Interviewer: What is the target, and where is its site?

Designer: It is YtxJ, a bacillithiol system protein from Dyadobacter. The site spans a helix bearing methionines and a leucine, and nearby loops with charged side chains. All structures and binding outcomes here are computed estimates, not measurements.

Interviewer: The target sequence is: MNWIAINSEEEVQKIHQSGEYSIIYKHSPRCMTSLMAYRQLKMDVSASPEISTPIYIVDVISNRKESMAIADSFRVQHQSPQILVVKNGECIYDASHEAVSLRDTLAHIS

The starting design, a 75-residue minibinder, is: DEEFSEEFRREFRQFYRFNARRGRRGISLRFFADVFEEAEYSRREERRLFRRAQRYVGEDGLVDLRRLYDYVMRR

What happens to the binder with alanine in place of Phe18, asparagine in place of Arg22 and aspartate in place of Phe32?

Designer: The combination is predicted to be strongly deleterious. In helix 1, Phe18 originally lies against target Thr33, Met36, Ala37, Gln40 and Glu98, and Arg22 hydrogen-bonds to target Val100's backbone. Phe32, in helix 2, grazes target Met32. The variant cannot be placed reliably, perhaps because so much hydrophobic surface disappears.

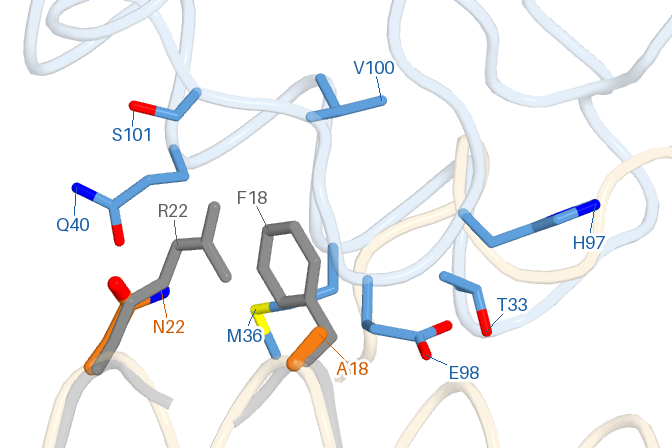
Alanine replacing Phe18 and asparagine replacing Arg22, overlaid on the earlier pose near target Met36, Glu98 and Val100, with old side chains gray, new ones orange and target residues blue. Here and below, any dashes link polar atoms that lie close in one sampled model; the text counts only contacts that most of the models share.

Interviewer: And methionine in place of Asn19?

Designer: That is predicted to be deleterious. This helix 1 position gains fuller contact with target Met36, but binder Phe18 and Arg24 both lose target Gln40. The longer side chain may displace its neighbours.

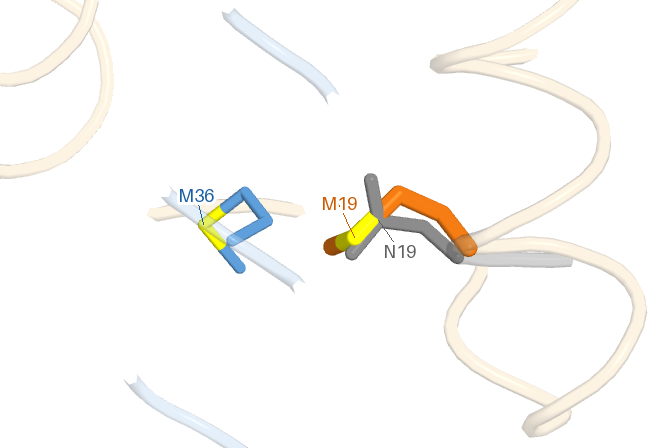
Methionine in place of Asn19, with target Met36.

Interviewer: What about histidine in place of Gln14?

Designer: This replacement is predicted to be beneficial, giving the best design so far. The helix 1 glutamine touches target His97. Histidine keeps that contact, reaches target Thr33 and hydrogen-bonds to target Glu98, although binder Phe18 loses Thr33. A ring that both packs and donates a hydrogen bond plausibly suits this polar edge.

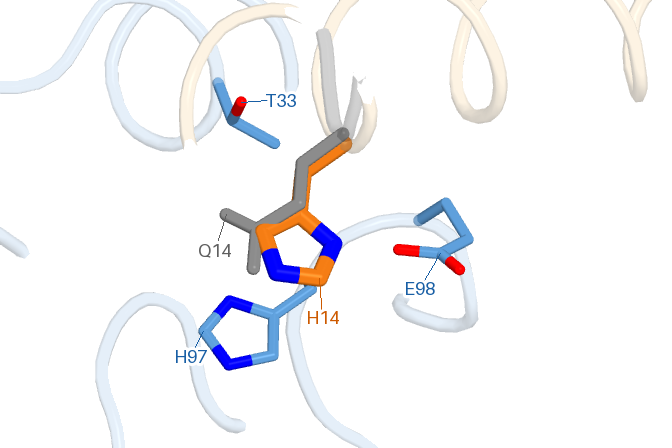
Histidine in place of Gln14, with target Thr33, His97 and Glu98.

Interviewer: Keeping His14, how does leucine in place of Ala39 fare?

Designer: The predicted effect is neutral. In helix 2, a backbone hydrogen bond to target Arg30 gives way to packing against target Arg30 and Leu35. The trade seems even, and alanine stays.

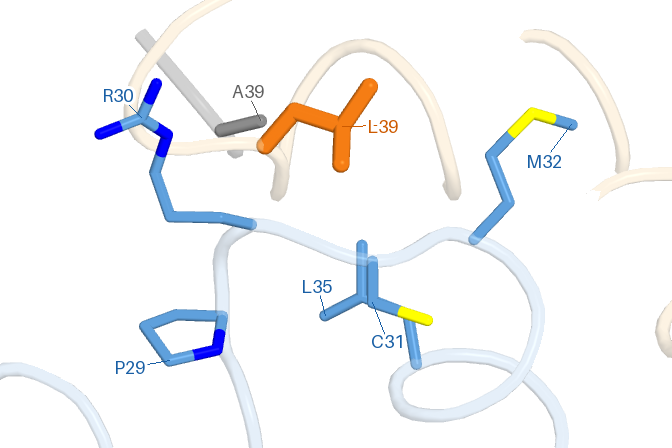
Leucine in place of Ala39, with target Arg30, Met32 and Leu35.

Interviewer: Take phenylalanine in place of Glu38, threonine in place of Tyr41 and glutamate in place of Leu49.

Designer: Together they are predicted to be strongly deleterious. Phe38 in helix 2 meets target Leu35 more fully, but loop position 41 lets go of target Arg30. Position 49 in helix 3 loses target Met32, as does binder Phe32. A charge probably suits that greasy patch poorly, though the replacements are not separated.

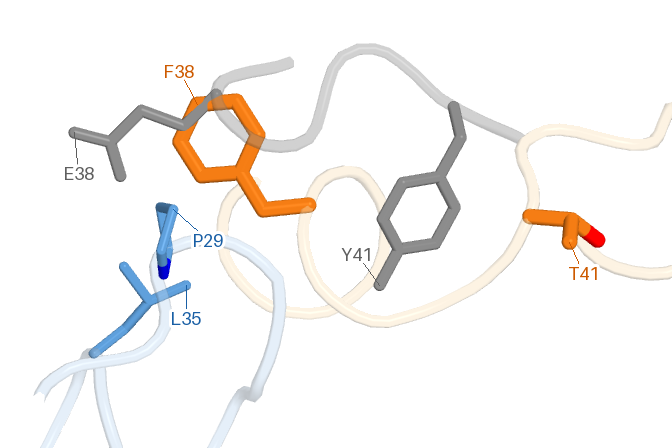
Threonine replacing Tyr41 and phenylalanine replacing Glu38 near target Pro29 and Leu35, with the old binder overlaid on the new pose.

Interviewer: What of glutamate in place of His14, tryptophan in place of Phe18 and methionine in place of Ala39?

Designer: This round is also predicted to be strongly deleterious. Glu14 keeps target His97 but loses target Thr33 and the hydrogen bond to target Glu98, which may repel it. Trp18 adds target Thr33, and Met39 trades target Arg30 for Met32 and Leu35, without rescuing the combination.

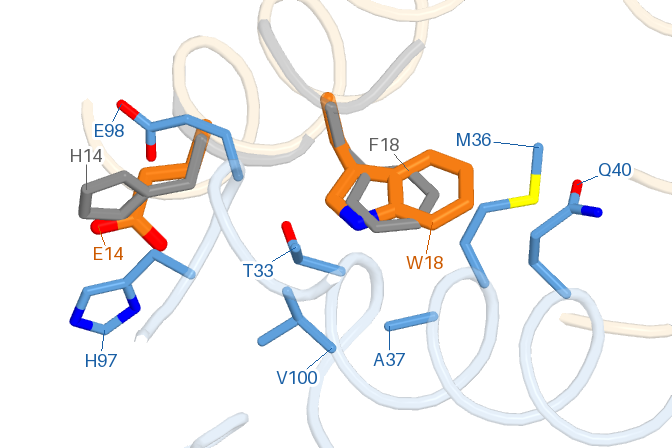
Tryptophan replacing Phe18 and glutamate replacing His14, with target Met36, His97 and Glu98.

Interviewer: And glutamine in place of Glu11, isoleucine in place of Phe18 and alanine in place of Tyr41?

Designer: The prediction is strongly deleterious, with no dependable binding geometry. Glu11 in helix 1 only skims target Thr33, whereas Phe18 spans target Met36 and Glu98, and Tyr41 holds target Arg30. Losing one or both rings may be responsible.

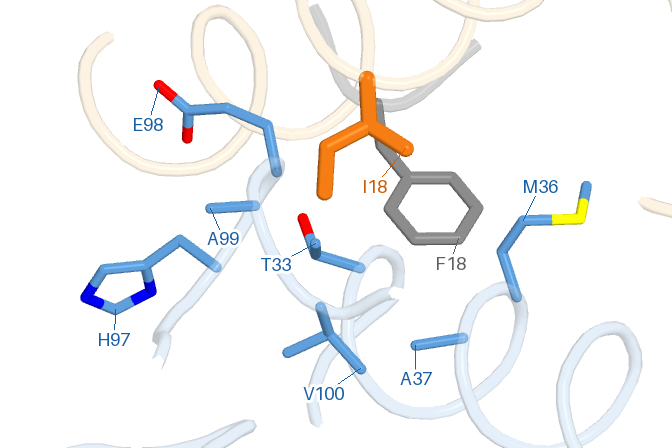
Isoleucine in place of Phe18, overlaid on the earlier pose near target Met36, Ala37 and Glu98.

Interviewer: What does glutamate in place of Tyr41 do alone?

Designer: It is predicted to be neutral, so tyrosine remains. The packing and hydrogen bond with target Arg30 vanish, while binder Glu11 gains hydrogen bonds to target Thr33 and binder Phe31 reaches target Leu35. This ring seems dispensable, which casts suspicion on Phe18's loss in the previous round.

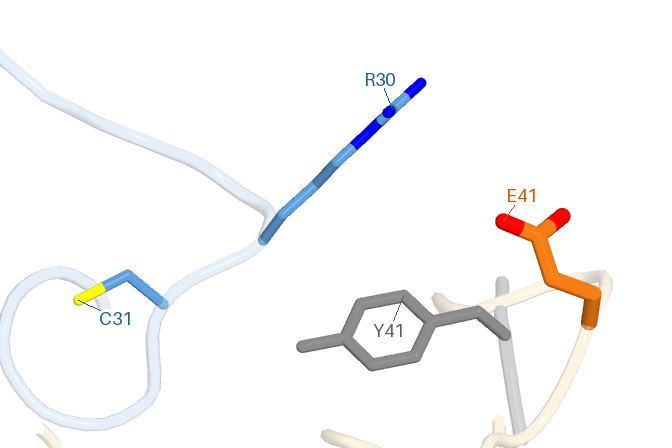
Glutamate in place of Tyr41, with target Arg30 and Cys31.

Interviewer: Consider lysine in place of Arg17 and isoleucine in place of both Phe31 and Val35.

Designer: The set is predicted to be beneficial, and all three join His14 in the best design so far. In helix 2, Val35 touches only target Leu35, whereas Ile35 also reaches target Met32 and Met36. Ile31 keeps target Met36 but gives up target Arg39. Lys17 in helix 1 rests against target Glu98, as arginine does. Better filling of the hydrophobic patch is a plausible explanation.

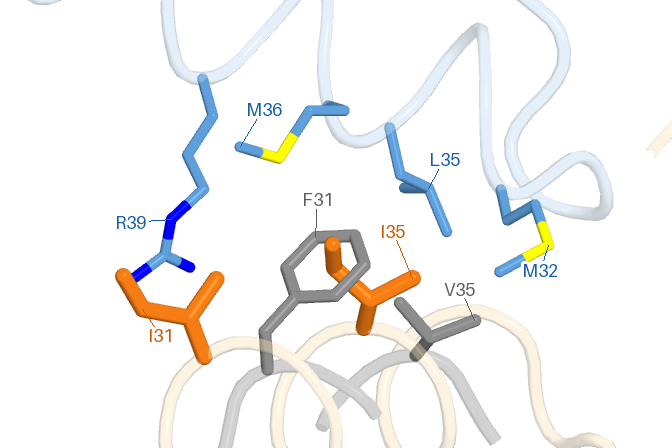
Isoleucines in place of Val35 and Phe31, with target Met32, Leu35, Met36 and Arg39.

Interviewer: How about serine in place of Phe12, glutamate in place of Asp34 and isoleucine in place of Phe36?

Designer: They are predicted to be deleterious. In helix 2, Glu34 preserves the salt bridge to target Arg39, and Ile36 gains contact with target Met32. However, position 12 in helix 1 nearly loses that methionine, and binder Phe32 leaves it. Reduced aromatic cover may be the cost, alongside lost contacts with target Arg30.

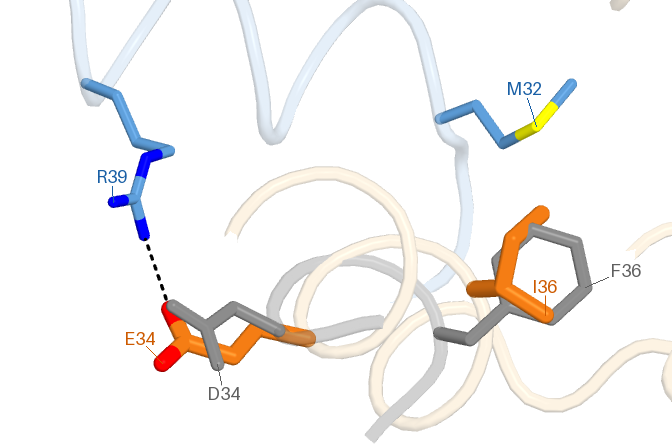
Glutamate replacing Asp34 and isoleucine replacing Phe36, with target Met32 and Arg39.

Interviewer: And isoleucine in place of Asn19, tyrosine in place of Ile31 and aspartate in place of Glu38?

Designer: A strongly deleterious effect is predicted. Ile19 settles against target Met36, but Tyr31 only brushes it, and binder Phe12 loses target Met32. Asp38 retains target Leu35 and the salt bridge to target Arg39. Crowding around target Met36 is possible, but the contacts do not clearly explain so large a drop.

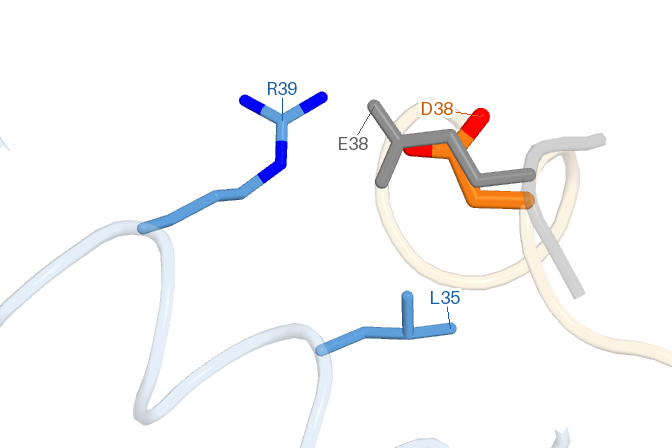
Aspartate in place of Glu38, with target Leu35 and Arg39.

Interviewer: What about glutamate in place of Asp34 by itself?

Designer: That is predicted to be neutral and is not kept. Either acid pairs with target Arg39, suggesting that the earlier setback involving it comes from the replacements at binder positions 12 or 36.

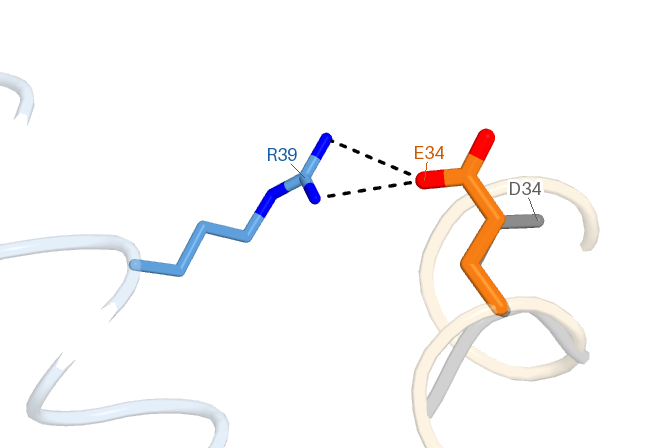
Glutamate in place of Asp34, with target Arg39.

Interviewer: Take leucine in place of both Phe18 and Glu40, with glutamate in place of Ile31.

Designer: This combination is predicted to be deleterious. Leu18 keeps the ring's partners, though with less surface. Glu31 forms a salt bridge to target Arg39, but binder Asp34 loses its own, and loop position 40 trades a salt bridge with target Arg30 for simple packing. A charge beside target Met36 may also hurt.

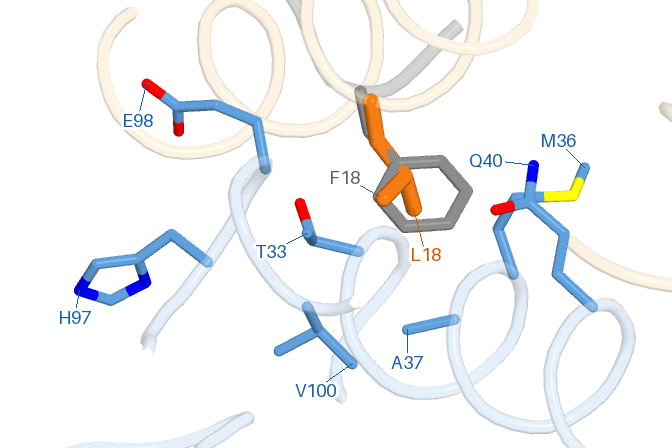
Leucine in place of Phe18, with target Met36, Ala37, Gln40 and Glu98.

Interviewer: How does aspartate in place of Ser42 fare?

Designer: It is predicted to be deleterious. Neither loop residue touches the target consistently, so the cause is presumably indirect: binder Phe32 and Leu49 lose target Met32, although binder Phe8 gains it.

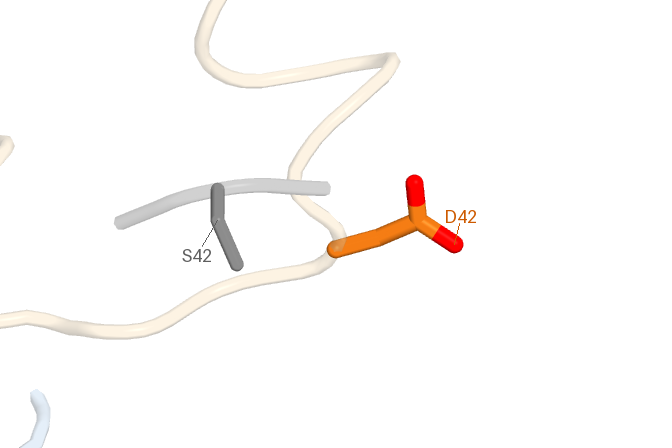
Aspartate in place of Ser42, with the old binder overlaid on the new pose and no target residue near enough to draw.

Interviewer: And threonine in place of Glu46?

Designer: Neutral is the prediction, and glutamate stays. Neither makes lasting target contact from helix 3. Contacts around target Arg30 and Met32 reshuffle, apparently evenly.

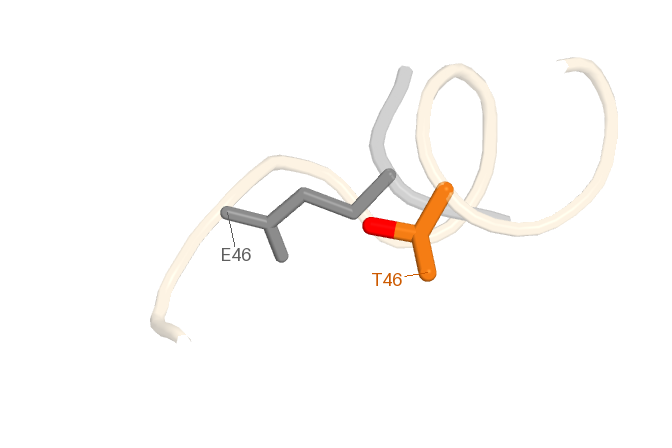
Threonine in place of Glu46, with no target residue near enough to draw.

Interviewer: What about arginine in place of Lys17?

Designer: The reversal is predicted to be neutral, so lysine stays. Both positive side chains lie against target Glu98. The earlier gain therefore probably belongs to one or both isoleucines.

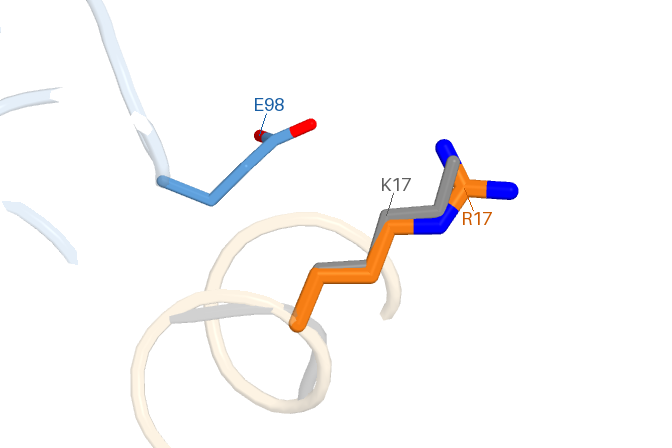
Arginine in place of Lys17, with target Glu98.

Interviewer: Which design comes out best overall?

Designer: The one carrying His14, Lys17, Ile31 and Ile35. It is predicted to bind far better than the start, with a confidently modelled interface. Its sequence is: DEEFSEEFRREFRHFYKFNARRGRRGISLRIFADIFEEAEYSRREERRLFRRAQRYVGEDGLVDLRRLYDYVMRR

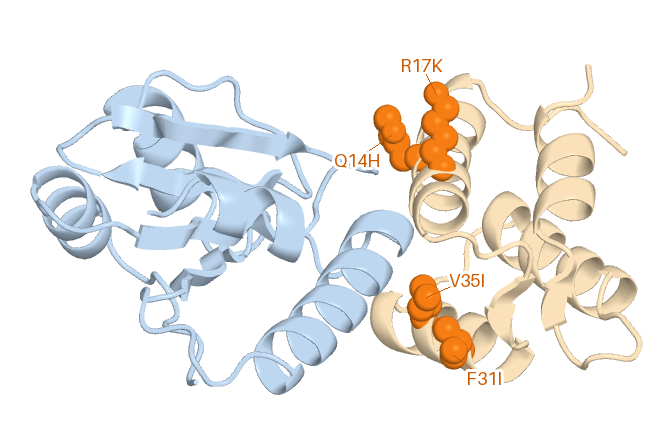
The final complex, with the target pale blue, the binder pale orange and side chains that differ from the start as orange spheres.

Interviewer: What does this target want from a binder?

Designer: The predictions favor hydrophobic cover over target Met32, Leu35 and Met36, supplied by binder Phe12, Phe15, Phe18, Ile31, Phe32, Ile35 and Leu49. Around that patch, they favor histidine at binder position 14 beside target His97 and Glu98. They accept either acid at 34 facing target Arg39, and lysine or arginine at 17.

They disfavor methionine at binder position 19 and aspartate at 42. Combinations that replace Phe18, shrink Phe12 or put acids at 14, 31, 32 or 49 also fare poorly, although none of those replacements is isolated. An added contact is no guarantee of a predicted gain, especially when neighbours lose theirs.